# Reading the interface of a minibinder for a glutathione S-transferase domain protein

The target is a glutathione S-transferase N-terminal domain-containing protein from Hyphomicrobiales, possibly just one domain of it.

Target sequence: MSDTVFKPSVYLLHGCPFCMKLRLFLLEAKLIDQVDILLVKSDSDELRHVKEKLAVYLPKVGFPTVELTPGQYMAESDDIIAWFAEGAGIDIETLPTFQDFASGIFNRHLGLYRENMQLKQQTT

Starting minibinder, 94 residues: NNYYKQLYKKLLQEAYDKIRDLVEAYEDGDISLDDAAERVLEVVRDFMDDTEGIEVDEDIIDAYGYLLMRYDYQSYDFDDLQAVADAFEAALAQ

Modelled complex:
């Protein structure tokens, strides 16, 4: 007989720092085996099909997105992380690799977007 | 310098009006969220080009940078567009 326990499906986009934040959390928290990872590439037929499927449940399809229970979807990486952390009783502040990515590399990446825009303001 | 302050206010108003129109067009169902996002990003890019050499409000840079990053990774939503509109509105109220 098939296992009747629902296993959440996590929809991810290749190369996405918001998605990597969630992936690193799941790995370090030892929750990665409790989910099914569906990783899609940008500009693919698979991405289009996934967007069409998720649009039934969400007003705007974004990544990452998780199907938490049958037909119940949640988007936004930080919301998804909080949901899993609460459910597993995990204090995310105790996850050093996740924290180094989230407060280091991820924030640095966002900062470069903003810094590039500000460089236009340095010339006279 | 009153000339550059007046020019900046004019450019702020023109960009804000276009962004508001796009947000409203999306809310009315006239364009998709993806179309609205692309066109809002185009408006702000043009605004940044037109204001070269003028100090742009940090709130606009913050909202624009975040929207662009979210757009590049296909993780933006309507709230990201609203944040850009709100940043322009706040700058105009100064």
């Amino acid at each position: 007989m098939s296992d009747t326990v629902f296993k959440p499906s996590v929809y991810l986009l290749h190369g996405c720092p918001f998605c990597m934040k969630l992936r690193l959390f799941l790995l370090e928290a030892k929750l990665i085996d409790q989910v099914d990872i569906l990783l899609v590439k940008s500009d693919s037929d698979e991405l289009r099909h996934v967007k069409e499927k998720l649009a039934v449940y969400l007003p705007k399809v974004g990544f990452p997105t998780v199907e938490l229970t049958p037909g119940q979807y949640m988007a936004e990486s930080d919301d998804i992380i909080a949901w899993f952390a609460e459910g597993a009783g995990i204090d995310i502040e105790t996850l050093p690799t996740f924290q180094d990515f989230a407060s280091g590399i991820f924030n640095r990446h966002l900062g470069l977007y903003r810094e590039n825009m500000q460089l236009k303001q340095q010339t006279t | 310098n009153n000339y550059y302050k007046q020019l900046y206010k004019k450019l702020l108003q023109e960009a804000y009006d276009k962004i508001r129109d796009l947000v409203e067009a999306y809310e009315d169902g006239d364009i998709s969220l993806d179309d609205a996002a692309e066109r809002v990003l185009e408006v702000v890019r043009d605004f940044m080009d037109d204001t070269e050499g003028i100090e742009v409000d940090e709130d606009i840079i913050d909202a624009y940078g975040y929207l662009l990053m979210r757009y590049d990774y296909q993780s933006y939503d309507f709230d990201d567009l609203q944040a850009v509109a709100d940043a322009f509105e706040a700058a105009l109220a100064q």

The site includes a largely hydrophobic patch, formed by target Pro17, Phe18, Phe106, His109, Leu110 and Tyr113, which Met69 and Tyr73 of the binder's third helix cover. To one side, a target helix continues through Arg114, Met117, Lys120 and Gln121. To the other lie target Leu13, Lys51 and a loop running from Lys60 to Phe63, which meet the loop after the binder's third helix.

Nothing here rests on binding measurements: every structure and outcome is predicted. Each candidate is built from and compared with the baseline, the best design so far.

## 1. Y64A

What happens when Y64A shrinks a tyrosine in the binder's third helix? The candidate ranks far better and becomes the baseline. Ala64 still touches target Met117, and the binder's second helix now joins in: Leu41 and Val44 reach that methionine, while Arg45 hydrogen-bonds to the backbone of target Asn116. Binder Asp62 loses its packing against target Arg114. The bulky ring probably kept the second helix away from the target.

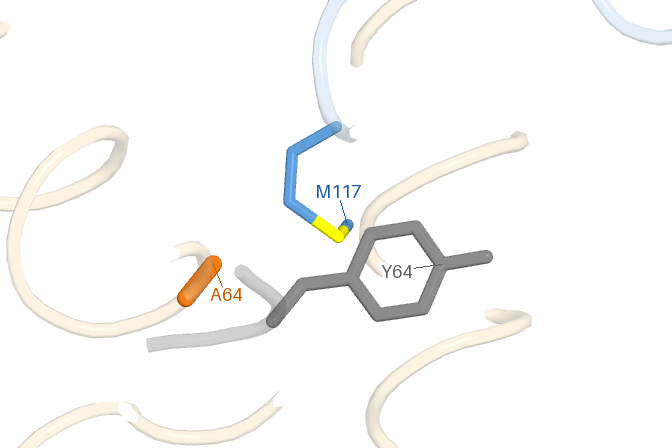
Y64A beside target Met117, with the old side chain in gray, the new one in orange and the target in blue. In every panel, a dashed line is a polar contact in that particular model; the text counts only contacts that most of the models share.

## 2. V44L/R45E/E52K

How does V44L/R45E/E52K, one enlargement and two charge reversals, fare? It is predicted to impair binding. Binder Glu45 forms a salt bridge with target Lys120 but lacks the arginine's hydrogen bonds to target Asn116, and binder Lys52 lies against target Lys120 and Gln121. Binder residues 41 and 44 both leave target Met117. That lost packing may matter, though the three effects cannot be separated here.

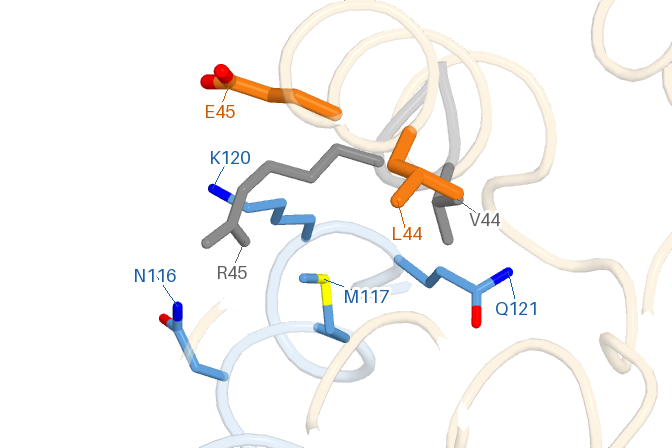
R45E and V44L with target Asn116, Met117, Lys120 and Gln121.

## 3. V44R

What does V44R do in the binder's second helix? It ranks far worse. Binder Val44 rests against target Met117 in the baseline, whereas this candidate cannot be placed reliably on the target. A long, charged side chain plausibly fits poorly where a small hydrocarbon meets a methionine.

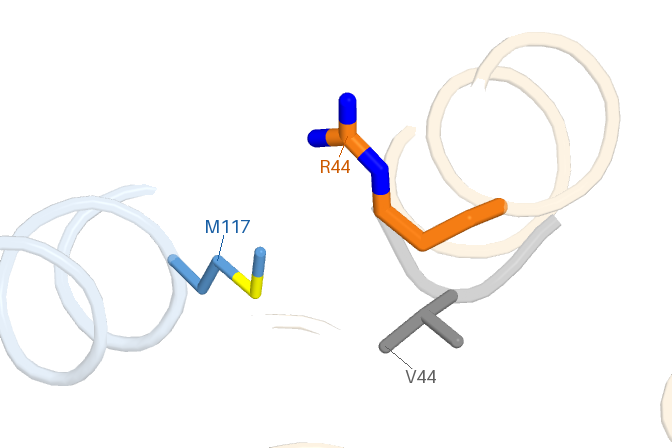
V44R near target Met117.

## 4. Q74I

How does Q74I, a polar-to-hydrophobic substitution in the binder's loop, compare? It is superior by the score and is carried forward. Binder Ile74 gives up the glutamine's hydrogen bond to target Lys51 but nestles against target Leu13 and Phe63, keeping the backbone hydrogen bond with the latter. Binder Ser75 gains a hydrogen bond to that phenylalanine's backbone, and binder Asp62 gains contact with target Arg114. Covering nonpolar surface seems worth more here than the bond to lysine.

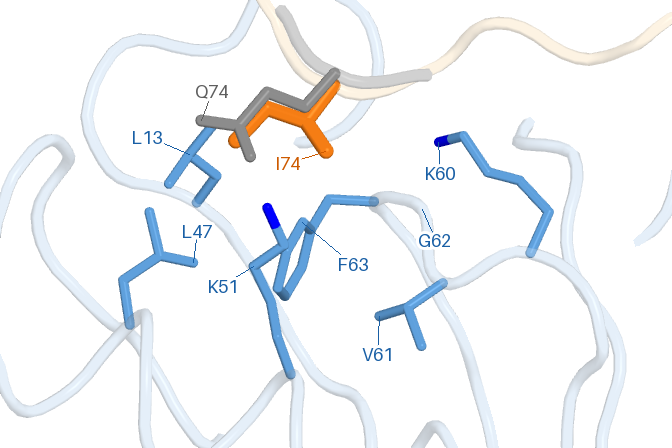
Q74I among target Leu13, Lys51, Phe63 and their neighbors.

## 5. G65W/S75M/Y76Q

What follows when G65W/S75M/Y76Q alters the third helix and its loop together? The result is far inferior by the score, with no dependable model of the complex. In the baseline, binder Gly65 grazes target Leu110, Tyr113, Arg114 and Met117, so tryptophan may have no room there. The contacts of binder Ser75 with target Phe18 and Phe63, and of binder Tyr76 with target Lys60, are also at stake, which leaves the cause open.

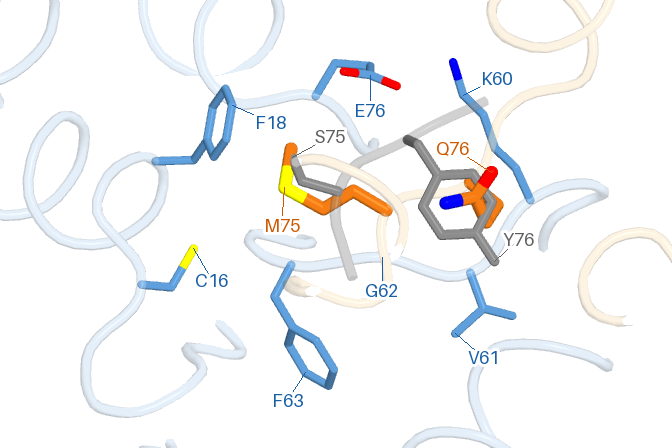
S75M and Y76Q with target residues including Phe18, Lys60 and Phe63.

## 6. E52K

What does the charge reversal E52K do alone? It ranks worse. Binder Glu52 lies against target Lys120, while Lys52 instead hydrogen-bonds to the backbone of target Thr123. Binder Met48 and Thr51 gain contact with target Gln121, but binder Val44 leaves target Met117 and binder Arg45 releases target Asn116. The cost may come from this rearrangement along the second helix.

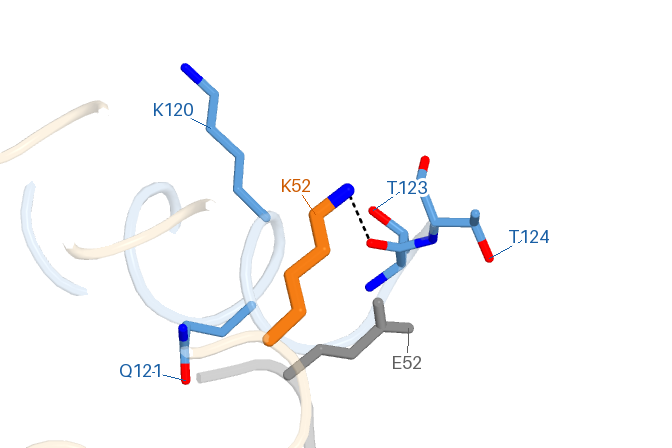
E52K near target Lys120, Gln121, Thr123 and Thr124.

## 7. D49N

Does removing a charge with D49N matter? The candidate ranks about level with the baseline, which stays in place. Binder Asn49 keeps the hydrogen bond to the backbone of target Gln121 and drops the aspartate's other contacts with that residue. Those contacts and the charge apparently add little on balance.

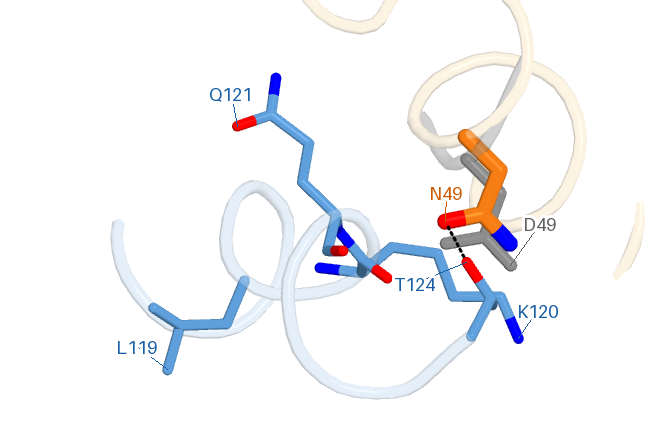
D49N beside target Leu119, Lys120, Gln121 and Thr124.

## 8. G65D/M69E/Y73Q

How does a more polar third helix, G65D/M69E/Y73Q, perform? It is predicted to impair binding severely, and no trustworthy bound arrangement emerges. In the baseline, binder Met69 and Tyr73 cover the patch around target Pro17 and Phe18, and binder Gly65 sits close to the target helix. Burying charges there would probably be costly, because they must shed their water, but no single substitution can be blamed.

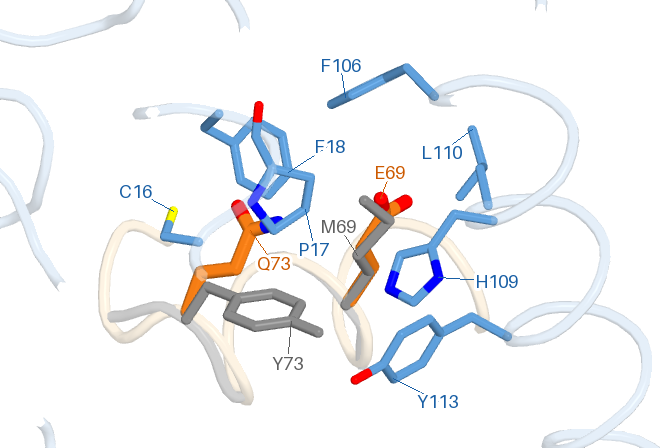
Y73Q and M69E laid onto the baseline's pose, with target residues including Pro17, Phe18, His109 and Tyr113.

## 9. I74D

What happens when I74D puts an acid near the target's lysines? The candidate is inferior by the score. Binder Asp74 forms salt bridges with target Lys51 and Lys60, but loses the packing against target Leu13 and Phe63 and the backbone hydrogen bond. Binder Tyr73 also leaves target Phe18. Salt bridges compete with water, and these seem not to repay what is lost.

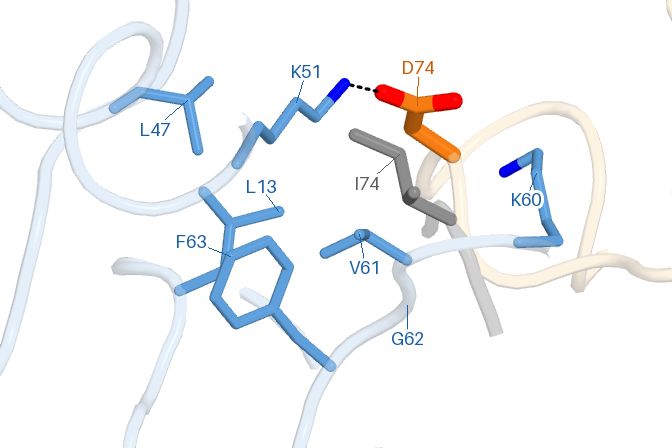
I74D with target residues including Leu13, Lys51, Lys60 and Phe63.

## 10. I74G

And if I74G removes that side chain altogether? The design ranks far worse. Binder Gly74 only skims target Lys60, Val61 and Gly62, with neither the isoleucine's packing nor its backbone bond to target Phe63. Binder Ser75 slips off target Phe18 too. Glycine probably loosens the loop while leaving nonpolar surface uncovered.

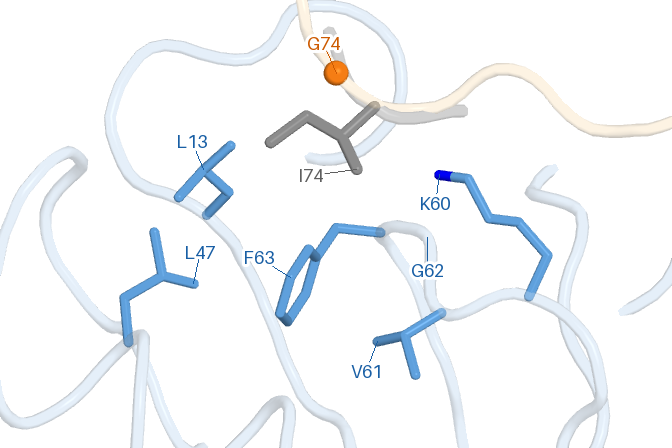
I74G near target Leu13, Leu47 and the loop from Lys60 to Phe63.

## 11. Y73Q

What is the effect of Y73Q by itself? It is predicted to impair binding greatly. Binder Tyr73 fits against target Cys16, Pro17, Phe18 and Tyr113 and hydrogen-bonds to target His109, whereas Gln73 makes only glancing contact. Farther away, binder Leu33 and Asp62 lose contacts as well. Glutamine can form hydrogen bonds, but it seemingly cannot replace a broad ring that also positions a hydroxyl.

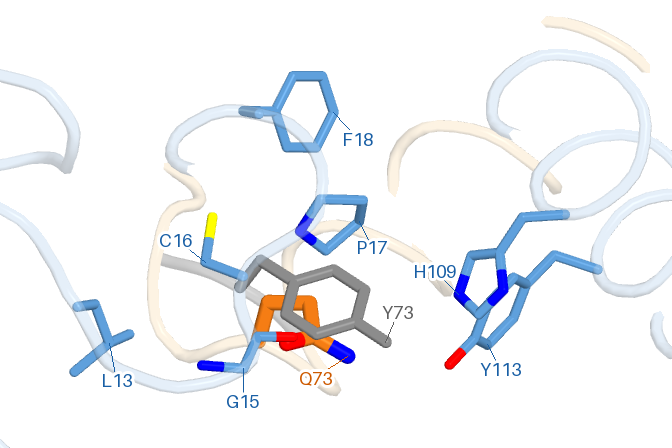
Y73Q with target residues including Cys16, Pro17, Phe18, His109 and Tyr113.

## 12. M48F/L68E/M69F

Where does M48F/L68E/M69F, with two new rings and an acid, land? It is far inferior by the score. Binder Phe69 touches the same residues as the methionine, Glu68 keeps its neighbors and adds a salt bridge to target Lys120, and Phe48 meets target Met117 and Gln121. These contacts alone do not explain the drop. Possible causes include a charge beside target Tyr113 and Met117, and the contacts lost by binder Val44 and Arg45.

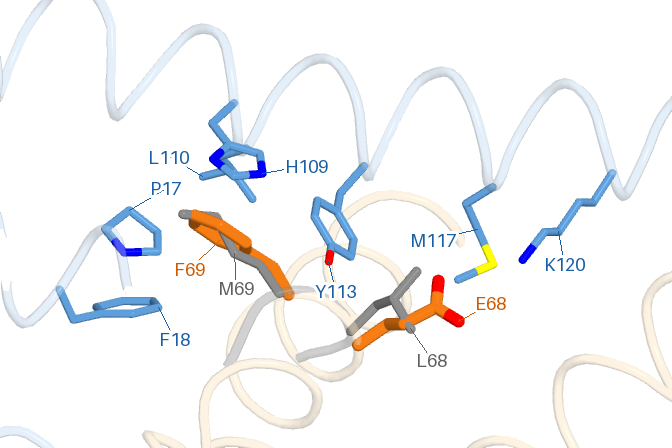
M69F and L68E with target residues including Phe18, Tyr113, Met117 and Lys120.

## 13. R45D/D49A/R70K

What comes of redistributing charge with R45D/D49A/R70K? It is predicted to improve binding, and all three substitutions enter the baseline. Binder Asp45 trades hydrogen bonds to target Asn116 for a salt bridge with target Lys120. Binder Ala49 lets go of target Gln121, while binder Met48 settles against target Met117, Lys120 and Gln121. Binder Lys70 stays on target Phe18 without the arginine's salt bridge to target Glu76, and binder Asp77 no longer sits near that like charge. Better packing and less repulsion may both help, but the credit belongs to the set.

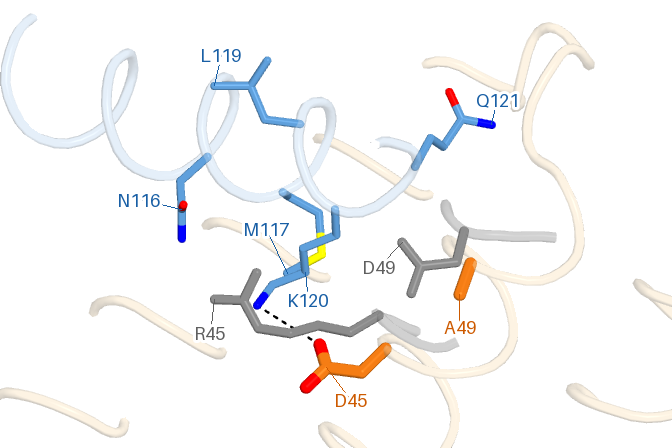
R45D and D49A with target residues including Asn116, Met117, Lys120 and Gln121.

## 14. I74N

How does a small neutral amide, I74N, compare? It ranks worse. Like the original glutamine, binder Asn74 hydrogen-bonds to target Lys51 and keeps the backbone bond with target Phe63, but it lacks the isoleucine's packing. Binder Tyr73 also loses target Tyr113, and binder Asp77 again approaches target Glu76. This supports the inference that nonpolar contact matters at binder position 74.

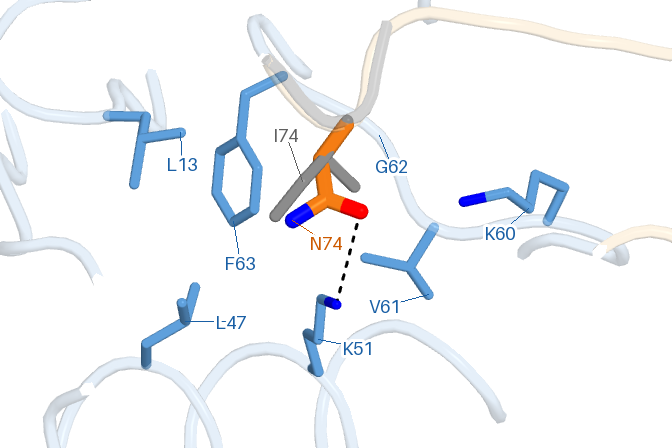
I74N among target Leu13, Lys51, Phe63 and nearby residues.

## 15. E52K

What does E52K do on the present baseline? The ranking is essentially unchanged, and the substitution is not kept. Binder Glu52 now rests against target Gln121, which Lys52 merely brushes. The earlier penalty came with lost contacts at binder Val44 and Arg45, and no such losses appear here, so the effect seems to depend on the surrounding residues.

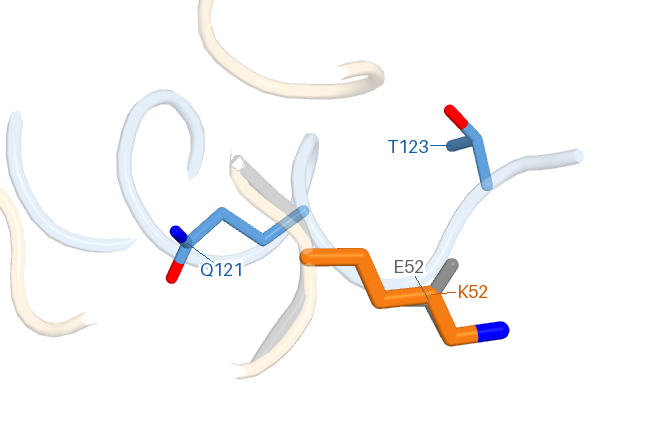
E52K beside target Gln121 and Thr123.

## 16. L33D/A49D/Y76E

How do the three acids of L33D/A49D/Y76E fare near target lysines? They rank far worse. Binder Asp33 still touches target Lys60, Glu76 scarcely reaches it, and Asp49 only grazes target Lys120 and Thr123. None forms a salt bridge. Binder Val44 and Met48 leave target Met117, and binder Asp77 nears the like-charged target Glu76. Together, the substitutions appear to sacrifice packing without any gain from charge pairing.

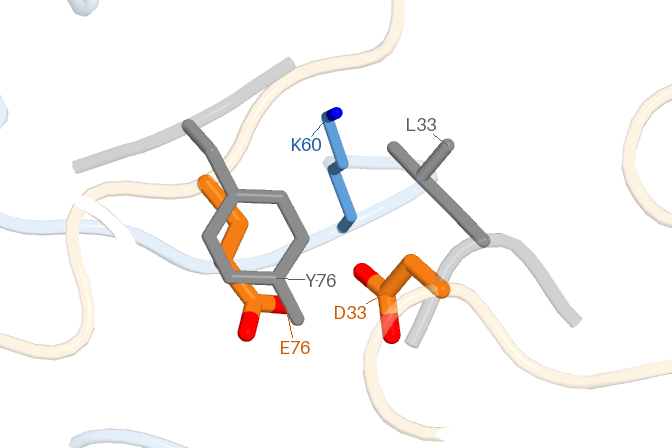
Y76E and L33D around target Lys60.

## 17. D45E/I61V/I74L

What about three conservative substitutions, D45E/I61V/I74L? The candidate is inferior by the score. Each new side chain keeps its predecessor's partners, including the salt bridge to target Lys120 and the packing against target Leu13 and Phe63. Elsewhere, binder Val44 leaves target Met117, and binder Asp62 loses its backbone hydrogen bond to target Arg114. Small differences in length and branching may shift the fit, though which one matters is unresolved.

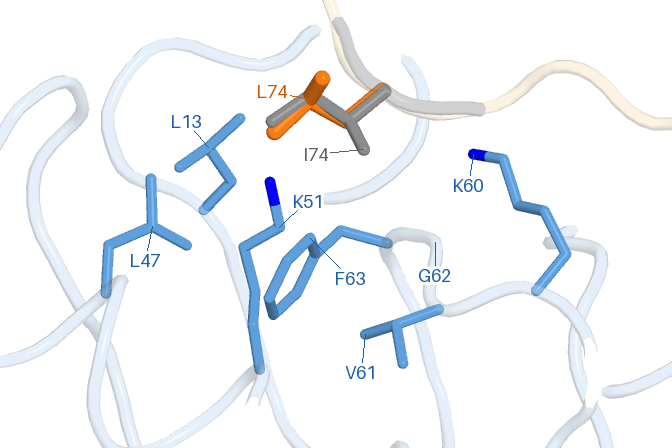
I74L with target residues including Leu13, Leu47 and Phe63.

## 18. S75W

What happens when S75W places a large ring in the binder's loop? It is predicted to impair binding sharply. Binder Trp75 keeps contact with target Phe18 and reaches target Gly62, Ala75 and Glu76. However, the serine's hydrogen bond to the backbone of target Phe63 disappears, as does the packing of binder Ile74 against that residue. The added bulk probably disturbs the close fit between the two loops.

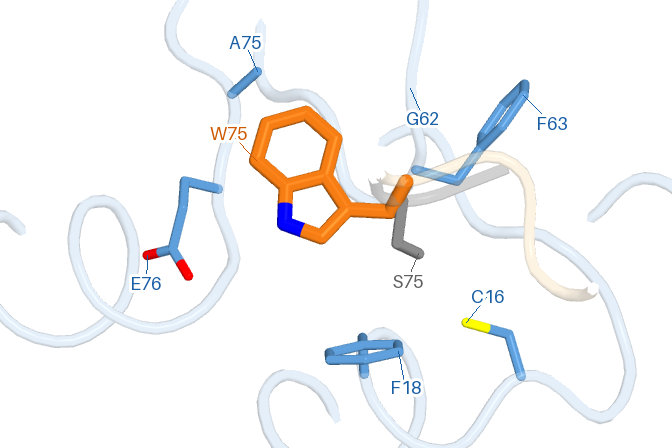
S75W with target residues including Phe18, Gly62, Phe63 and Glu76.

## The resulting design

The best design overall is candidate 13, which carries R45D/D49A/Y64A/R70K/Q74I. It ranks far better than the start, and its interface is predicted with confidence.

Final sequence: NNYYKQLYKKLLQEAYDKIRDLVEAYEDGDISLDDAAERVLEVVDDFMADTEGIEVDEDIIDAAGYLLMKYDYISYDFDDLQAVADAFEAALAQ

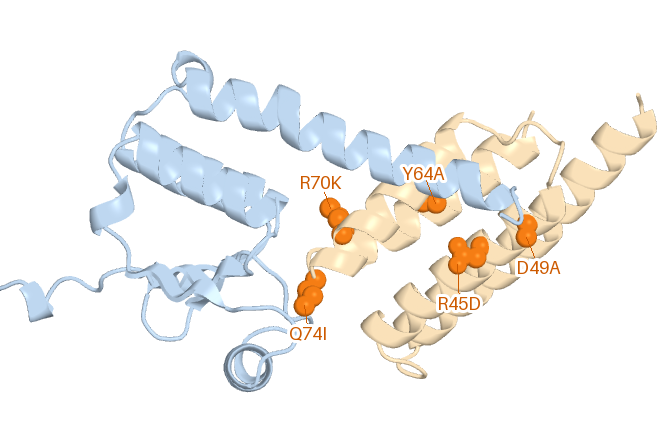
The whole final complex, with the target in pale blue, the binder in pale orange and the side chains that differ from the start as orange spheres.

## What this target wants from a binder

The predictions favor hydrophobic cover for the patch around target Pro17, Phe18 and Tyr113. Binder Tyr73 has the clearest support, offering both a ring and a hydrogen bond to target His109. Binder Leu68 and Met69 also pack in this region, but are varied only in combinations.

In the binder's loop, the predictions favor isoleucine at 74, against target Leu13 and Phe63, and a small hydrogen-bonding serine at 75. Along the target helix, they favor alanine at binder position 64 and a compact nonpolar residue at 44, both beside target Met117. Binder Asp45, paired with target Lys120, is favored in company with Ala49 and Lys70. Binder position 49 appears tolerant, while 52 depends on context.

The choices to avoid in the binder are large rings at 64 or 75, arginine at 44, glutamine at 73, and glycine or polar residues at 74. In these models, a new salt bridge does not reliably make up for lost hydrophobic packing.